Designing a nanobody against a Bordetella DUF1488 protein

How does a binder grip a surface that mixes greasy side chains with exposed charges? On this DUF1488 family protein from Bordetella, the site spans strands and loops where alanine, valine and proline lie among aspartates and arginines. Covering nonpolar surface generally pays, whereas stripping water from a charge has a cost.

Target sequence: MFDETARFSPNPKGVAFAFDDRGGDPCVGWVSVDALAELMGKDLSQSEALAAYEKHFCRIHAIVERKISVSQGSRVFVEDLFGA

Starting nanobody (VHH) sequence: QVQLVESGGGLVRPGGSLRLSCAASGSTLSNYRMGWYRQAPGKQRELVARILIGGGTNYADSVKGRFTISRDNAKNAVYLQMNSLKPEDTAVYYCNALSVGDVPENYWGQGTQVTVSS

The predicted pose of the binder on its target:
């Protein structure tokens, strides 16, 4: 479900978002604009990046959960879209 | 730097009520997603109630209809009204403030004990 707390983050360019980890604790995640652009197949404006996050949040959150489970943090980059 | 202080905990009989308060210093809470969490001995901390910046609320199933989270921006405080208390509500209750702005912020209070016992 889209969380109204998600915001564009300019340095580096991405979307910051709230999520609860597997223990139920509130955390902050982030996905790069480049990763969102890859998912959408085009360059994105700031408003388009927020919309792309909303459209793909299930996949982005699944990647975050995987990365946390192997202690790789909660930031999603282009290369994370192609991981196992 | 934000400091959060919980108050209003105590001993209450089953069926009773308590109102927890979370007061902030160092910043205005109006810009934060606020939440109440609780931890009973030997258990993981769990979400109780959450209030979003826009005012939307979420509750754990176990407290729906009994607990109400509210925000008073003028007093820079968040509240948890707890009614129809049960022994299983016994826990330390923590206030949380989360922001996803340019610099992510995640603050916790030190907690207040709630004990529901005859």

Every structure and effect on binding described here is computed, not measured. Numbering runs sequentially along each chain rather than by an antibody scheme, and residues belong to the binder unless marked as the target's.

At the start, Leu98, Val100 and Pro104 in CDR3 gather around target Val28, while Arg33, Arg45 and Arg50 pair with target aspartates. Each design modifies the reference, meaning the best design so far.

1. Should we expect R33Q to boost binding? Prediction: Yes, a boost is likely. In CDR1, Arg33 forms salt bridges with target Asp3 and Asp20 and rests on target Thr5. Gln33 only grazes target Thr5 and Ala18, while Leu52 gains contact with target Glu4. Perhaps a smaller, neutral side chain fits well enough to outweigh the lost bridges. This design becomes the reference.

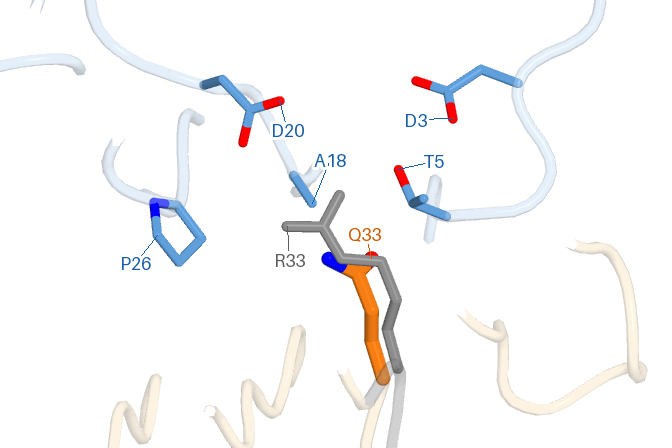
R33Q, with the old side chain gray, the new one orange, and target Asp3, Thr5, Ala18 and Asp20 blue. In every panel, a dashed line is a polar contact in that particular model; the text counts only contacts that most of the models share.

2. Would you expect I53M, G55D and N96A together to destabilise the complex? Prediction: Yes, it is likely destabilised severely. Ile53 and Gly55 in CDR2 and Asn96 in CDR3 lightly touch target Arg7, Glu4 and Pro26, respectively. The variant has no reliable modelled pose, and these faint contacts do not reveal which change is responsible.

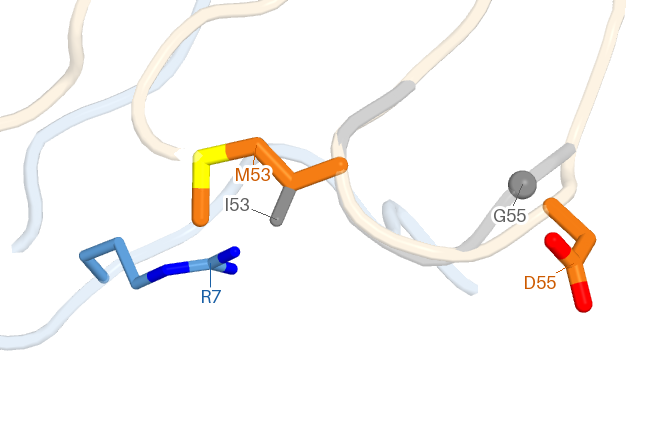
I53M and G55D, overlaid on the earlier pose, with target Arg7.

3. In which direction does V100Q push binding? Prediction: Steeply downward. Val100 in CDR3 lies against target Ala16, Phe17, Ala18 and Val28, and with glutamine the binder cannot be placed confidently. In this reference, a longer, polar side chain may be hard to accommodate on that nonpolar patch.

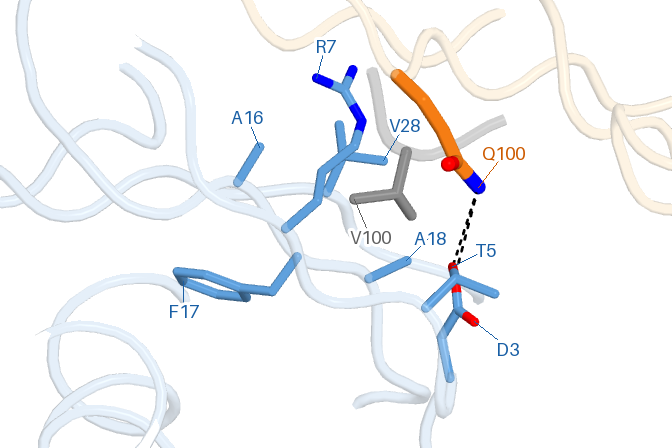
V100Q with target Ala16, Phe17, Ala18 and Val28.

4. Can you tell whether G101S damages the interface? Prediction: No, it likely benefits binding. Gly101 in CDR3 has no steady partner, whereas Ser101 brushes target Ala16 and Val28. Leu98 and Val100 lose contact with target Ala18, and Asp102 with target Pro10, so contacts alone hardly explain the gain. Serine may steady the loop, being less flexible than glycine. The change is carried forward.

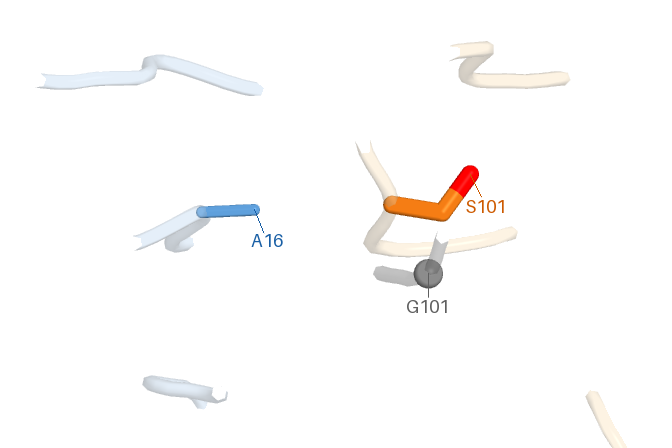
G101S with target Ala16.

5. Is the L98T variant better, worse or the same as the reference? Prediction: Far worse. Leu98 in CDR3 covers target Pro26 and Val28, and the threonine variant finds no convincing pose. A short, polar side chain probably cannot replace that hydrophobic cover.

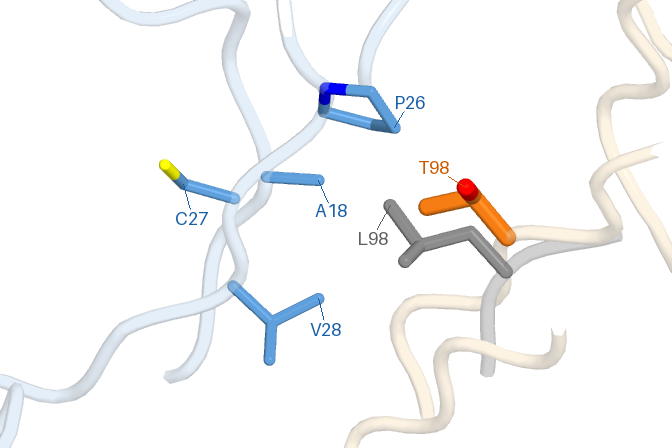
L98T with target Ala18, Pro26, Cys27 and Val28.

6. Should we expect S101P to boost binding? Prediction: No, expect a large decline. Ser101 only skims target Ala16 and Val28, yet proline leaves no dependable pose. Its ring restricts the backbone and removes an amide hydrogen, which may distort CDR3.

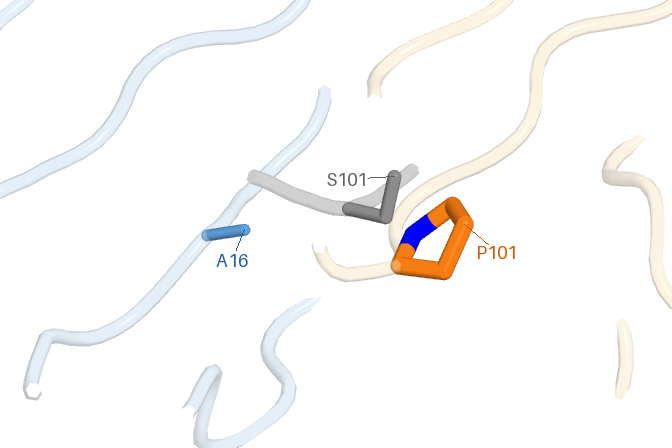
S101P with target Ala16.

7. Would you expect L52T to destabilise the complex? Prediction: No, stability likely stays about the same. Leu52 in CDR2 meets target Glu4 and Thr5, while Thr52 keeps only the first contact, suggesting that the second matters little. The reference retains leucine.

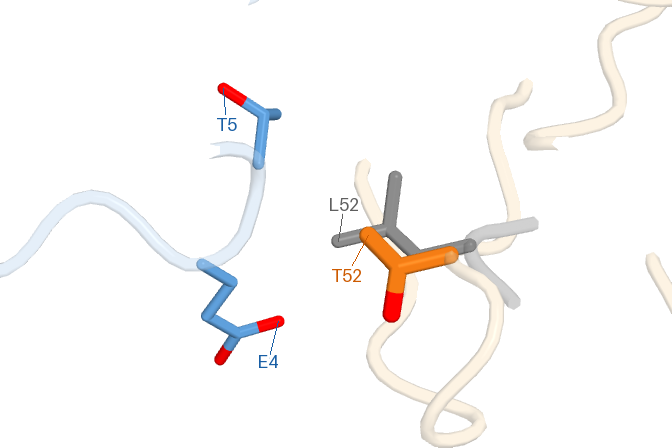
L52T with target Glu4 and Thr5.

8. In which direction do I53E, S99G and S101M push binding? Prediction: Downward. Glu53 turns a faint contact with target Arg7 into a salt bridge. In CDR3, Gly99 loses serine's light touch on target Val28, and Met101 grazes target Arg75 instead of Ala16 and Val28. The pose shifts: Arg50, Leu52 and Leu98 gain target Ala18, Arg7 and Cys27, respectively, but Leu52 leaves target Glu4 and Val100 leaves target Ala16 and Phe17. Those losses may outweigh the bridge, though no single change can be blamed.

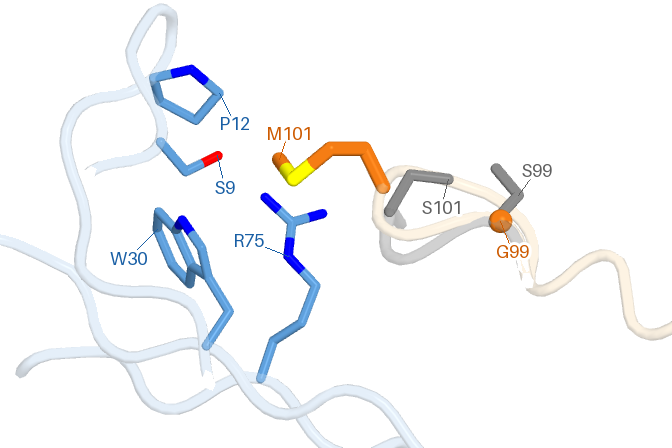
S101M and S99G, with the old binder overlaid on the new pose, alongside target Ser9, Pro12, Trp30 and Arg75.

9. Can you tell whether L52F, V100I and D102E damage the interface? Prediction: Yes, binding likely suffers greatly. In the reference, Leu52 contacts target Glu4 and Thr5, and Val100 sits on target Ala16, Phe17 and Val28. Asp102 in CDR3 meets target Ser9 and makes a backbone hydrogen bond to target Arg75. All three side chains grow and no trustworthy pose emerges, so crowding is possible, but its source is unresolved.

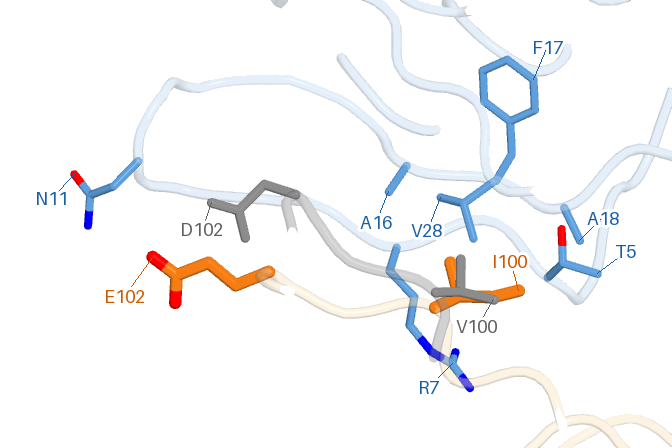
V100I and D102E with target Asn11, Ala16, Phe17 and Val28.

10. Is D102E alone better, worse or the same as the reference? Prediction: About the same. Glu102 trades aspartate's contacts for packing against target Pro12 and Trp30 and a salt bridge with target Arg75. The trade appears even, so the previous decline probably involves L52F, V100I or the combination. Asp102 stays.

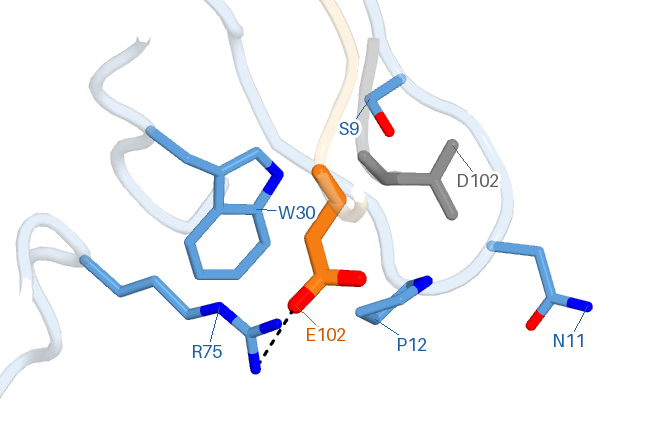
D102E with target Ser9, Pro12, Trp30 and Arg75.

11. Should we expect Q33R, L98Y and S101R to boost binding? Prediction: No, expect a steep decline. Bulkier residues replace the lightly engaged Gln33 and Ser101, as well as Leu98 over target Pro26 and Val28. The model cannot settle on a pose. Added bulk or positive charge could be responsible, but the effects cannot be separated.

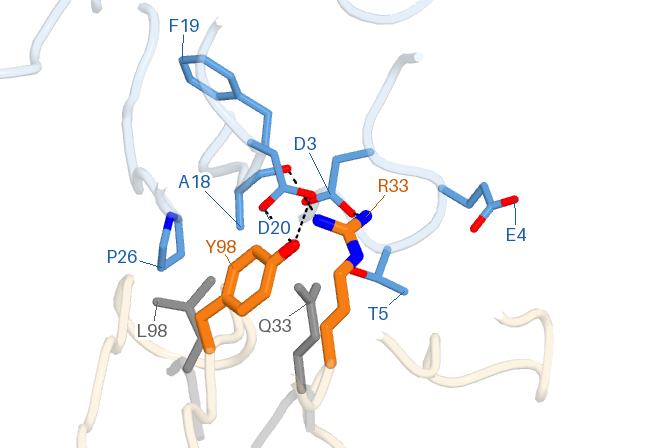
L98Y and Q33R with target Asp3, Thr5, Ala18, Asp20 and Pro26.

12. Would you expect Q33Y to destabilise the complex? Prediction: Yes, it is likely destabilised. Tyr33 leans on target Glu4 instead of brushing target Thr5 and Ala18, and Val100 regains target Ala18. These added contacts do not explain the decline. Since arginine also trails glutamine, position 33 may disfavor large side chains.

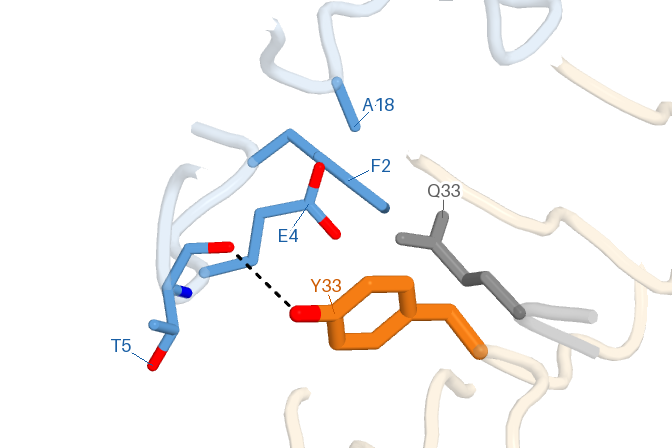
Q33Y with target Phe2, Glu4, Thr5 and Ala18.

13. In which direction do I53E, L98I and S99M push binding? Prediction: Upward. Glu53 forms a salt bridge with target Arg7, which Ile53 only grazes. Ile98 keeps target Val28 and exchanges target Pro26 for Phe2, while Met99, like serine, just touches target Val28. Pro104 gains target Gly29 and Arg75, framework Trp108 gains target Asp25, and Leu52 loses target Glu4. Charge pairing and rearranged hydrophobic packing may both help, although neither is isolated. All three changes enter the reference.

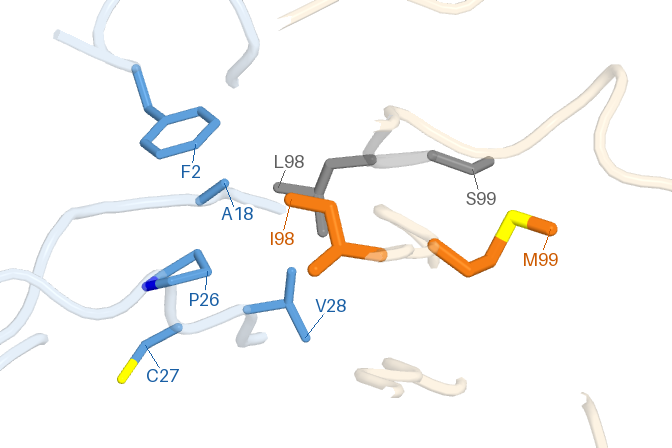
L98I and S99M with target Phe2, Pro26 and Val28.

14. Can you tell whether V100Q damages the interface of this reference? Prediction: No, binding likely holds. Val100 contacts target Arg7, Ala16, Phe17 and Val28. Gln100 instead lies against target Thr5, Ala16, Phe17 and Ala18, hydrogen bonding to the target's Thr5 side chain and Thr5 and Ala16 backbone. The changes adopted since design 3 may let its amide find partners that repay burial. The reference keeps valine.

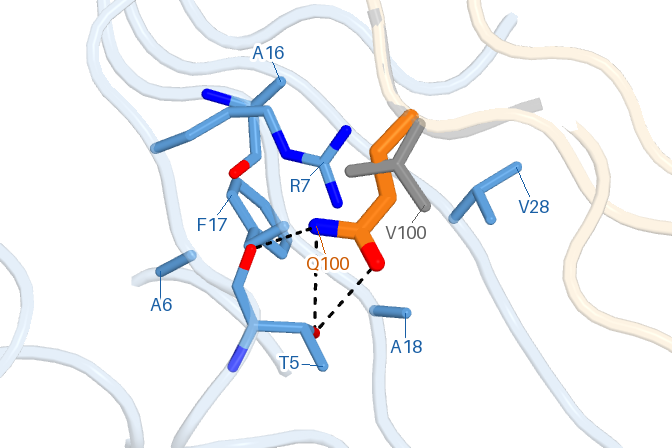
V100Q with target Thr5, Ala16, Phe17 and Ala18.

15. Is the variant with G54K, I98T and V100Q better, worse or the same as the reference? Prediction: Much worse. Gly54 in CDR2 has no stable contact, whereas Ile98 and Val100 share target Val28, and the variant lacks a credible pose. V100Q alone is tolerated here, so suspicion falls on threonine at 98, as in design 5, though Lys54 or the combination may contribute.

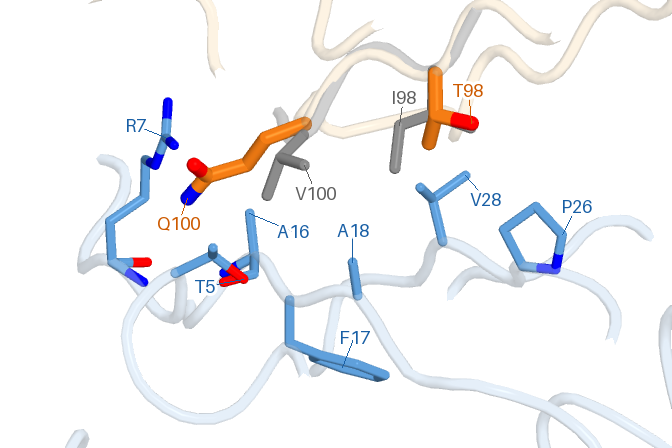
V100Q and I98T, overlaid on the earlier pose, with target Ala16, Phe17, Pro26 and Val28.

16. Should we expect T28I, L52T and I98T to boost binding? Prediction: No, expect a large decline. Neither Thr28 in CDR1 nor Leu52 steadily touches the target in this reference, but Ile98 covers target Phe2 and Val28. Again no reliable pose emerges. Threonine at 98 is the likeliest cause, though it is not isolated here.

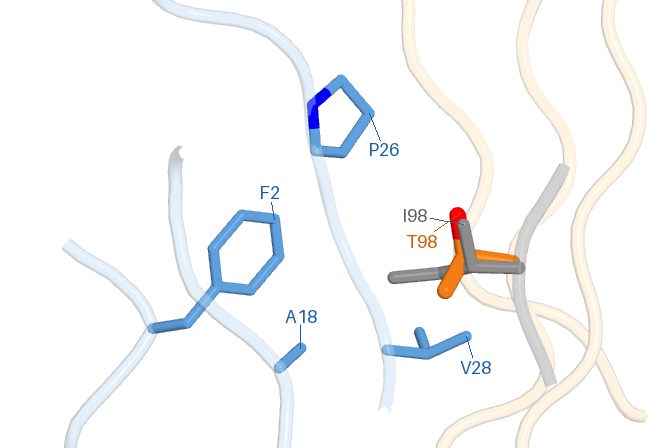
I98T, overlaid on the earlier pose, with target Phe2, Ala18, Pro26 and Val28.

17. Would you expect M99V to destabilise the complex? Prediction: No, stability likely stays about level. Either side chain only brushes target Val28, which suggests a tolerant position. Framework Gln44 gains a hydrogen bond to the backbone of target Arg22 without evident benefit. Met99 stays.

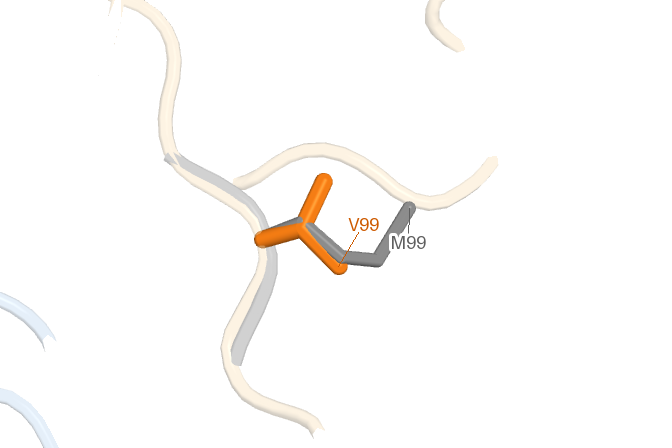
M99V, with no target residue close enough to be drawn.

The best overall is design 13, carrying R33Q, I53E, L98I, S99M and G101S. It is predicted to bind far better than the start, with moderate confidence in its modelled interface.

Final sequence: QVQLVESGGGLVRPGGSLRLSCAASGSTLSNYQMGWYRQAPGKQRELVARILEGGGTNYADSVKGRFTISRDNAKNAVYLQMNSLKPEDTAVYYCNAIMVSDVPENYWGQGTQVTVSS

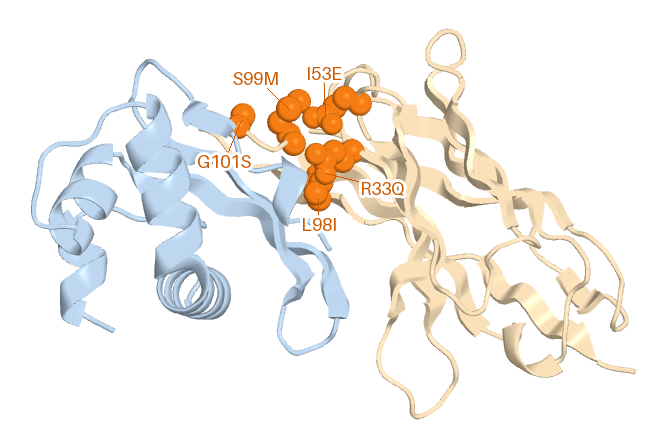
The final complex, with the target pale blue, the binder pale orange and side chains that differ from the start as orange spheres.

What does this target want? The predictions favor a hydrophobic CDR3 cluster around target Val28: isoleucine or leucine at 98, valine at 100 and proline at 104. Glutamine at 100 is tolerated only in the later setting, where it finds hydrogen bonds, and either acidic residue serves at 102. Around this cluster, Arg45, Arg50 and Glu53 pair with target Asp25, Asp20 and Arg7, respectively. Tyr37 and Trp108 cover target Pro26, and Asn106 hydrogen bonds to its backbone.

The predictions also favor glutamine at 33 and serine at 101, and allow some latitude at 52 and 99. They argue against threonine at 98, proline at 101, and arginine or tyrosine at 33, and against assuming that an extra salt bridge is enough to improve binding.